Shaping a minibinder against a bacterial heat-shock protein

The binder covered a surface of a gammaproteobacterial heat-shock protein where aromatic and aliphatic side chains on a helical stretch lay beside strands and polar loops. All structures and binding outcomes here were predicted, with no affinity measurements behind them.

Target sequence: MKWNSFTYQGQTYDLSHVHPFDWEYTAPATDKRPERTYRMVVQFSMHTFTRGIASGETVDQALLYRDTREERAFDFLRYALSTQLAGIVRQLGERVCYHTHHGTFFTIEAVNPEGVAQEYEVYFKLSRSSRKGWLTLYVQSAYVRDVAHGTAQPKQRKIGFQVIAYNIAVGKIIKAGR

Starting binder, 74 residues: QDPEKIREIRSLLRQIQRVRPGINPALLQASASGFSLDNAIQILRPILRQLRDRAARRRRRRRRRRRSRHPRPR

In silico complex, binder last:
Amino acid sequence: MKWNSFTYQGQTYDLSHVHPFDWEYTAPATDKRPERTYRMVVQFSMHTFTRGIASGETVDQALLYRDTREERAFDFLRYALSTQLAGIVRQLGERVCYHTHHGTFFTIEAVNPEGVAQEYEVYFKLSRSSRKGWLTLYVQSAYVRDVAHGTAQPKQRKIGFQVIAYNIAVGKIIKAGR
Amino acid sequence: QDPEKIREIRSLLRQIQRVRPGINPALLQASASGFSLDNAIQILRPILRQLRDRAARRRRRRRRRRRSRHPRPR
């Protein structure tokens, strides 16, 4: 889905970097599987640049951003970080991915080369597209954890993106394990 | 490039890290590196304001909880 630019206090924040694009992913041959190319449409959720509104929260009306399903608040930190998402997606074959409990996966943008452990977590889902022979890669959310005030990162098993792509393409269920 | 704008960007990044110490300024700078200096400032200023507003709201909520646990005349 394409996202309309956001205007706030006379300034325009372009969102074309989170518009859909086509991606050809080639998984290298392994002992178990031959080389295989997957055609993917990449799509981005509104959650990649907005945050949820808490029950009873008063939000500046100028920050509201909506589509046909929900209304959220534009989040400038998420917006700034979302400019990295297309590059992260194109590198998924080279990144470590992790299971979640619900058929969703995530990867972590590596901390800078100096080894500081700050993690931009990118959550995605892979499914068969209505376009015959295509997959849909849906980036469901992306954010930096607020370790001081909230959630611990879940402990999850690793999985290679080539394994995710193969299993989805052939209709196998990917189990998270324990 | 304007050295005053570069100083402002550095100041904004320092202030953001002070308000939210867990945030890596290199991630924000990498995100901003595709922008002009003006656009980077346009993004970083509202990030800082947003984080300060959240911090202020957290302090008010903690004060309300402490007051409601210790009955006080109004």

The first trial changed binder leucine 28 to tryptophan and glutamine 42 to phenylalanine, giving a poorer predicted binder. Leu28 had rested on target Leu77, whereas the indole found no stable partner. Phe42 kept its backbone hydrogen bond to target Tyr13 but lost glutamine's bond to the Thr12 backbone. The binder shifted, breaking bonds to target Ala80 and Gln84.

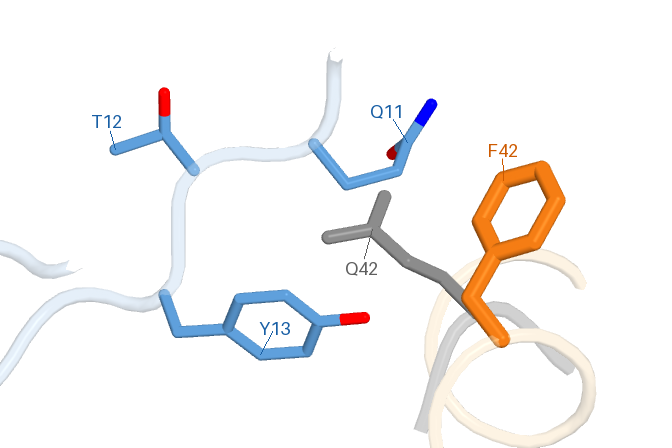
Glutamine 42 to phenylalanine near target Gln11, Thr12 and Tyr13, with the old side chain gray, the new one orange and target residues blue. Throughout, dashed lines are the polar contacts of just the one model drawn; the discussion ignores those that don't recur across predictions.

With serine 31 to arginine and isoleucine 47 to tryptophan, the binder was expected to be much weaker. Ser31 had hydrogen-bonded to the target's Ala80 backbone and Gln84, while Ile47 lay against Phe76 and Leu77. No reliable binding arrangement emerged, perhaps because one or both larger side chains crowded the target helix.

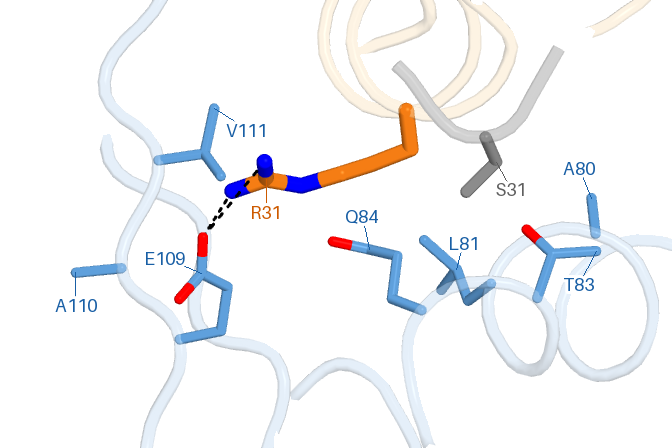
Serine 31 to arginine near target Ala80, Thr83 and Gln84.

Next came arginine 57 to tyrosine and proline 73 to aspartate, and the modelled interaction got stronger. Binder Arg57 had sat near target Arg51; the neutral tyrosine lay against target Glu57, plausibly relieving repulsion between positive charges. Position 73 had no lasting contact either way, though its effect was not isolated. This design became the current lead.

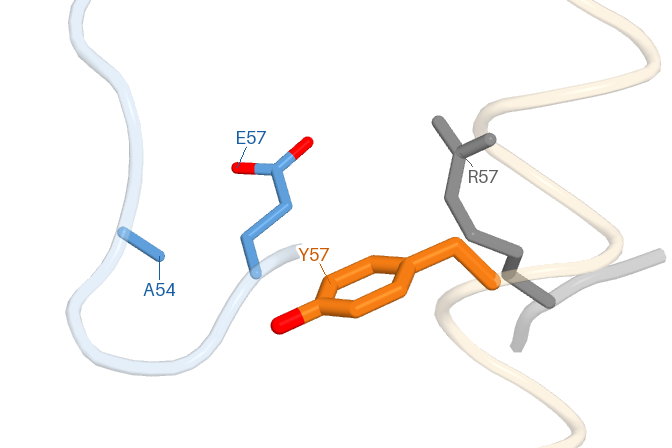
Arginine 57 to tyrosine beside target Ala54 and Glu57.

Glycine 22 to alanine with arginine 54 to asparagine made a far poorer predicted binder. Ala22 retained a backbone bond to target Gln118 and added contact with Val147. The short, neutral Asn54, however, lost arginine's salt bridge to target Glu57. The binder moved, and its Arg20 left target Val144 and Asp146.

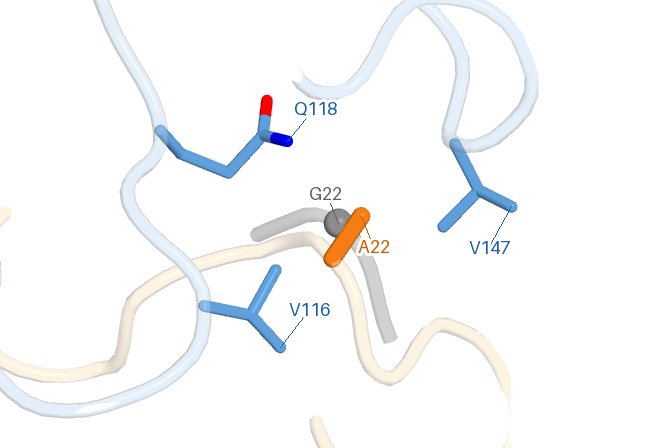
Glycine 22 to alanine near target Val116, Gln118 and Val147.

The fifth trial combined glycine 22 to arginine, glutamine 42 to tryptophan and glutamine 50 to tryptophan. The modelled interaction got much weaker, and the binder could not be placed with confidence. All three positions had formed hydrogen bonds, Gln50 to the backbone of target Phe74 and Phe76, and the added bulk may have disrupted that close fit.

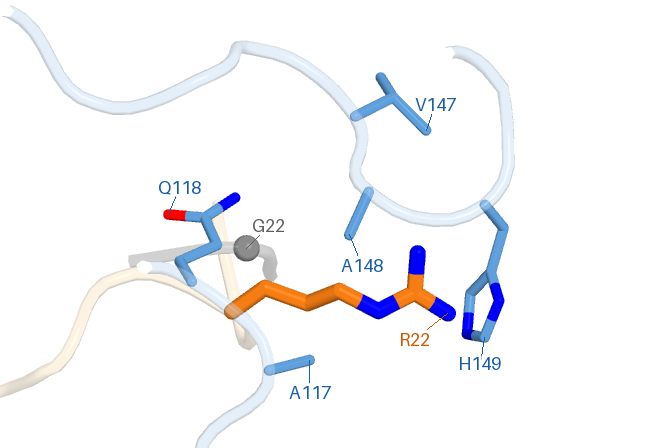
Glycine 22 to arginine near target Gln118, Val147 and His149.

Isoleucine 23 to valine, leucine 27 to methionine and arginine 61 to alanine left predicted binding essentially unchanged. Val23 still touched target Leu77, and position 61 remained without a partner. The flexible Met27 reached beyond target Leu81 to Glu109, Val111, Gln118 and Tyr120, but this broader contact brought no net gain, and the current lead stayed.

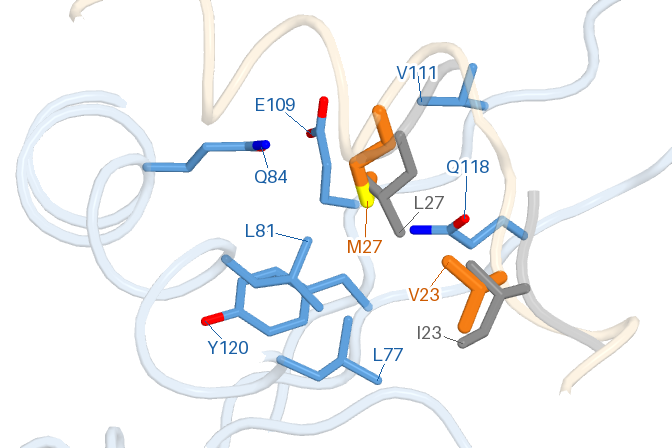
Leucine 27 to methionine and isoleucine 23 to valine near target Leu77, Leu81, Val111 and Tyr120.

After alanine 30 to proline and phenylalanine 35 to glutamine, the modelled interaction was about as strong as before. The old residues had only grazed target Gln84 and Thr83, so probably little was at stake there. Binder Ser31 also lost its bonds to target Ala80 and Gln84, at no evident cost. Neither substitution was kept.

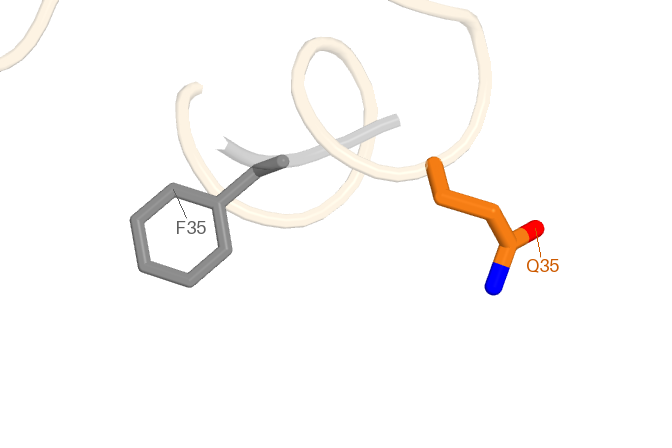
Phenylalanine 35 to glutamine, with the old binder overlaid on the new pose and no target residue near enough to draw.

Leucine 27 to isoleucine, serine 31 to tryptophan and tyrosine 57 to asparagine produced a poorer predicted binder. Ile27 still met target Leu81 but lost the backbone bond to Gln84. Trp31 stayed on target Ala80 and bonded to Thr83 instead of Gln84. Asn57 gave up the ring's contact with target Glu57, another possible cost.

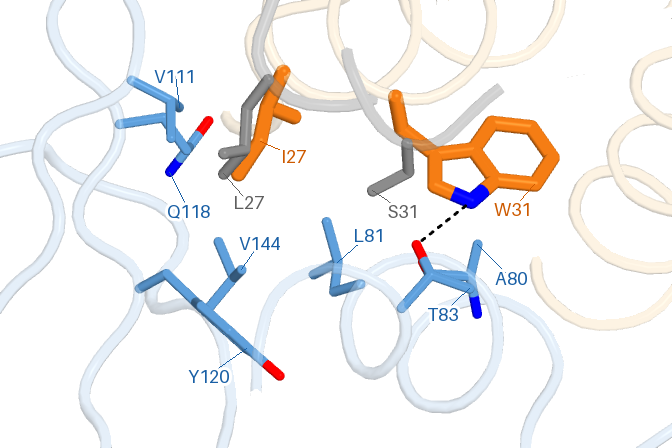
Leucine 27 to isoleucine and serine 31 to tryptophan near target Ala80, Leu81, Thr83 and Val111.

The ninth trial changed proline 25 to arginine, proline 46 to asparagine and arginine 58 to lysine, and the result was expected to be a stronger binder. Pro46 had touched target Phe76; Asn46 also reached Tyr8 and hydrogen-bonded to Tyr13. Removing a proline may have steadied that binder helix as well. Lys58 preserved the salt bridge to target Asp146, while Arg25 found no consistent partner. All three substitutions entered the current lead.

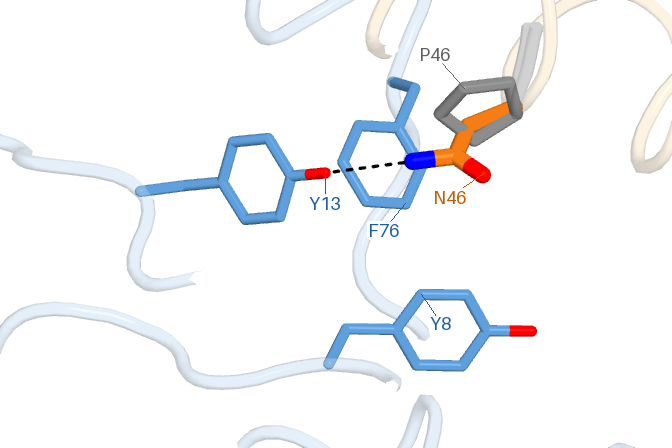
Proline 46 to asparagine among target Tyr8, Tyr13 and Phe76.

Arginine 20 to phenylalanine and asparagine 46 to leucine followed, yielding a better predicted binder. Phe20 gave up arginine's bond to the target Val144 backbone but settled against Leu77, Val144 and Asp146. Leu46 lost the bond to target Tyr13 while staying against Tyr8 and Phe76. Both sites probably suited nonpolar side chains, which can shield hydrophobic surface from water. Binder Asn24 also gained bonds to the backbone of target Glu109 and Gln118. Both substitutions were carried forward.

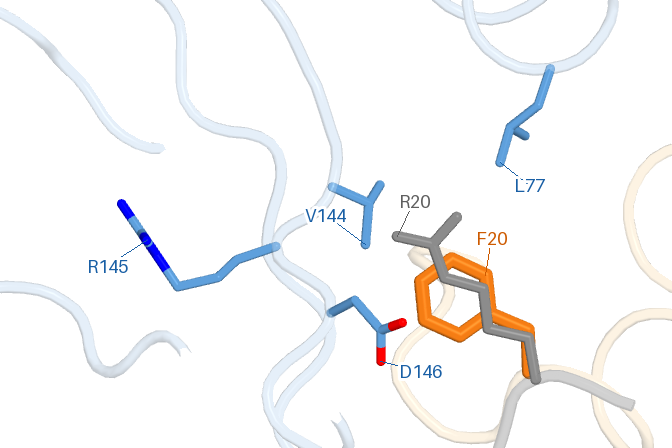
Arginine 20 to phenylalanine near target Leu77, Val144 and Asp146.

The modelled interaction got weaker with glutamine 50 to glutamate and arginine 62 to glutamate. Glu50 formed a salt bridge with target Arg51 but approached the like-charged Asp75 and lost glutamine's backbone bonds to Phe74 and Phe76. Unlike an amide, a carboxylate cannot donate hydrogen bonds, which may explain that loss. Position 62 stayed out of contact, and binder Asn24 lost its new bonds.

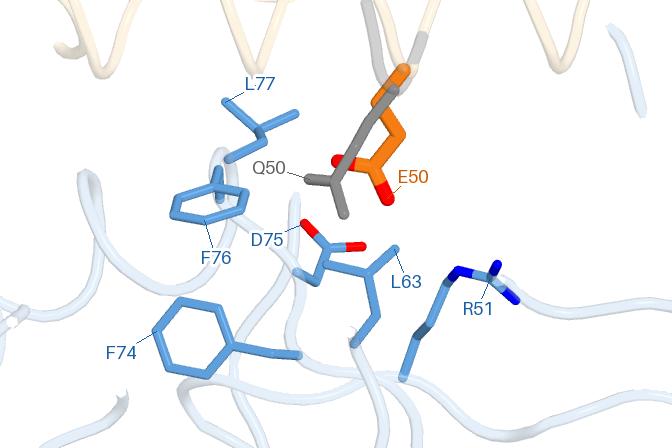
Glutamine 50 to glutamate near target Arg51, Phe74, Asp75 and Phe76.

Alanine 30 to glutamate with glutamine 42 to proline was expected to give a weaker binder. Glu30 leaned more fully on target Gln84, while Pro42 lost glutamine's faint contact with Gln11 and Tyr13. Proline may have distorted the binder helix, and Asn24's bonds to the target again disappeared.

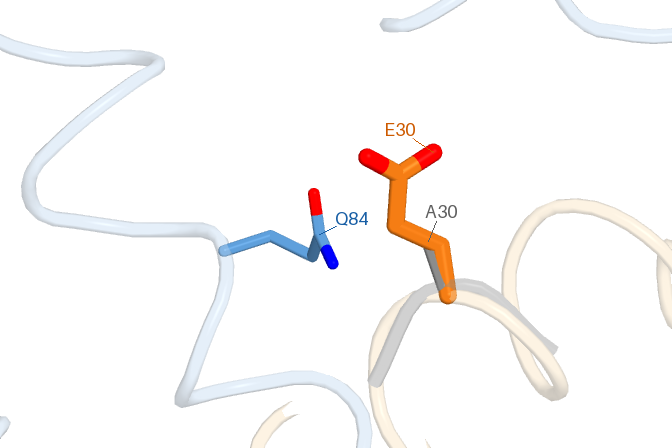
Alanine 30 to glutamate beside target Gln84.

The thirteenth trial paired leucine 28 to tyrosine with glutamine 50 to glutamate, and the modelled interaction got much weaker. Tyr28 lost leucine's hold on target Leu77 and Leu81, suggesting, as tryptophan had, that a ring fitted poorly here. Glu50 again traded backbone bonds for a salt bridge to target Arg51, and the binder shifted.

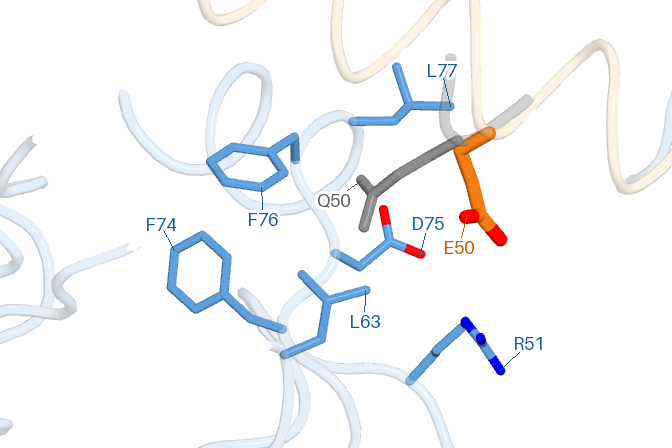
Glutamine 50 to glutamate, with target Arg51, Phe74, Asp75 and Phe76 around it.

Isoleucine 23 to threonine and glutamine 42 to tryptophan made a far poorer predicted binder. Trp42 lay on target Gln11 and bonded to Tyr13, but Thr23 only brushed Leu77, and binder Asn24 lost its contacts. Since the similarly sized valine had kept contact with target Leu77, threonine's polarity was a plausible liability.

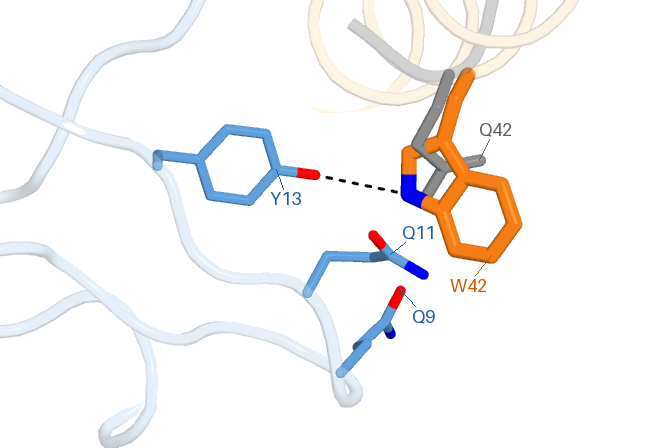
Glutamine 42 to tryptophan near target Gln9, Gln11 and Tyr13.

A much weaker binder was expected from arginine 25 to aspartate, serine 31 to tyrosine and glutamine 50 to methionine. Asp25 lost a marginal contact with target Gln118. Tyr31 touched target Ala80 and Thr83 without serine's hydrogen bonds, and Met50 touched Asp75 without glutamine's. The binder moved, drawing its Phe20 away from target Leu77 and Val144.

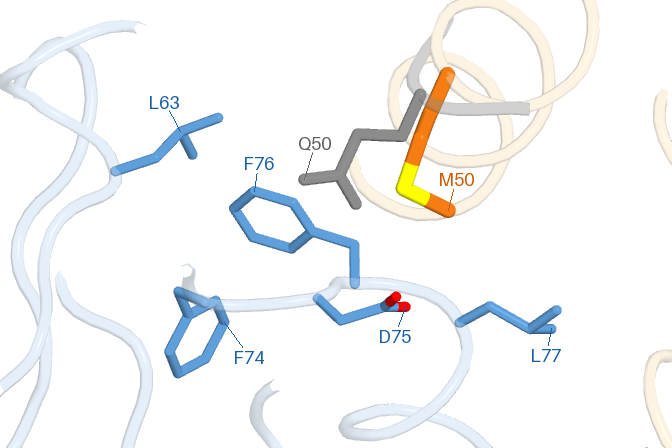
Glutamine 50 to methionine near target Phe74, Asp75 and Phe76.

Phenylalanine 20 to leucine, arginine 25 to glutamine and serine 31 to lysine gave a far poorer predicted binder. The smaller Leu20 only skimmed target Leu77, Gln118 and Asp146, and Lys31 kept none of serine's contacts. Gln25 reached target Val111, which apparently did not compensate as the binder shifted and its Asn24 disengaged.

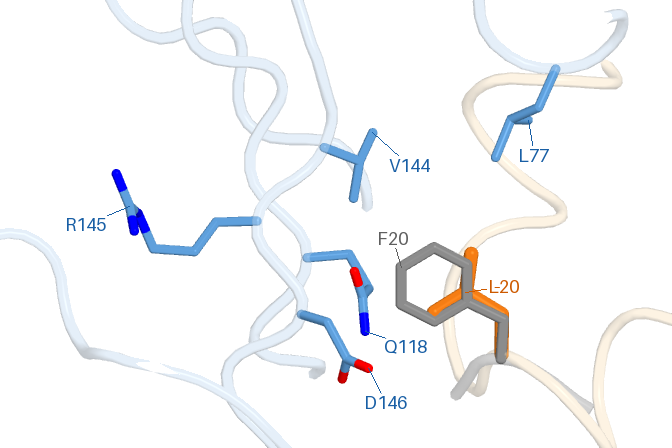
Phenylalanine 20 to leucine near target Leu77, Gln118, Val144 and Asp146.

The best design overall came from the tenth trial and was a far better predicted binder than the start, with a confidently modelled interface. It carried Phe20, Arg25, Leu46, Tyr57, Lys58 and Asp73.

Final sequence: QDPEKIREIRSLLRQIQRVFPGINRALLQASASGFSLDNAIQILRLILRQLRDRAAYKRRRRRRRRRSRHPRDR

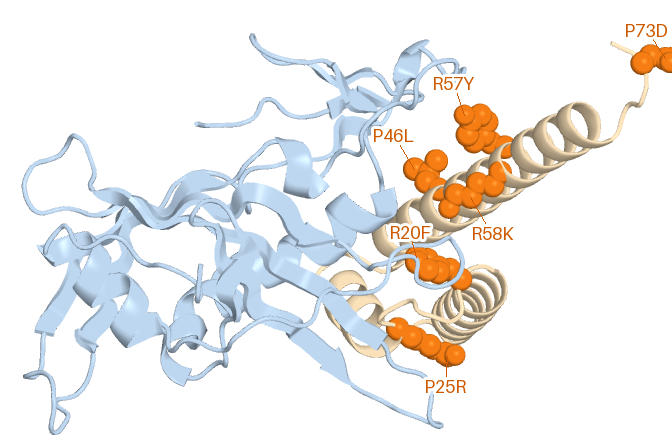
The final complex, with the target pale blue, the binder pale orange and side chains that differ from the start as orange spheres.

The predictions favored nonpolar cover for target Phe76, Leu77 and Leu81: an aromatic ring at binder position 20 and aliphatic side chains at 23, 27, 28, 46 and 47. Around this core they favored well-placed hydrogen-bonding groups, with binder Asn24 at the backbone of target Glu109 and Gln118, a small Ser31 at Ala80 and Thr83, and a neutral Gln50 at the backbone of Phe74 and Phe76. At the charged edge, they favored binder Arg54 and Tyr57 against target Glu57, and binder Lys58 against target Asp146.

Because substitutions always came in groups, individual effects remained inferences. Still, the predictions argued against aromatic rings at binder positions 28 and 42, proline at 42, a polar residue at 23, large side chains at 31, and replacing Gln50, even for a new salt bridge.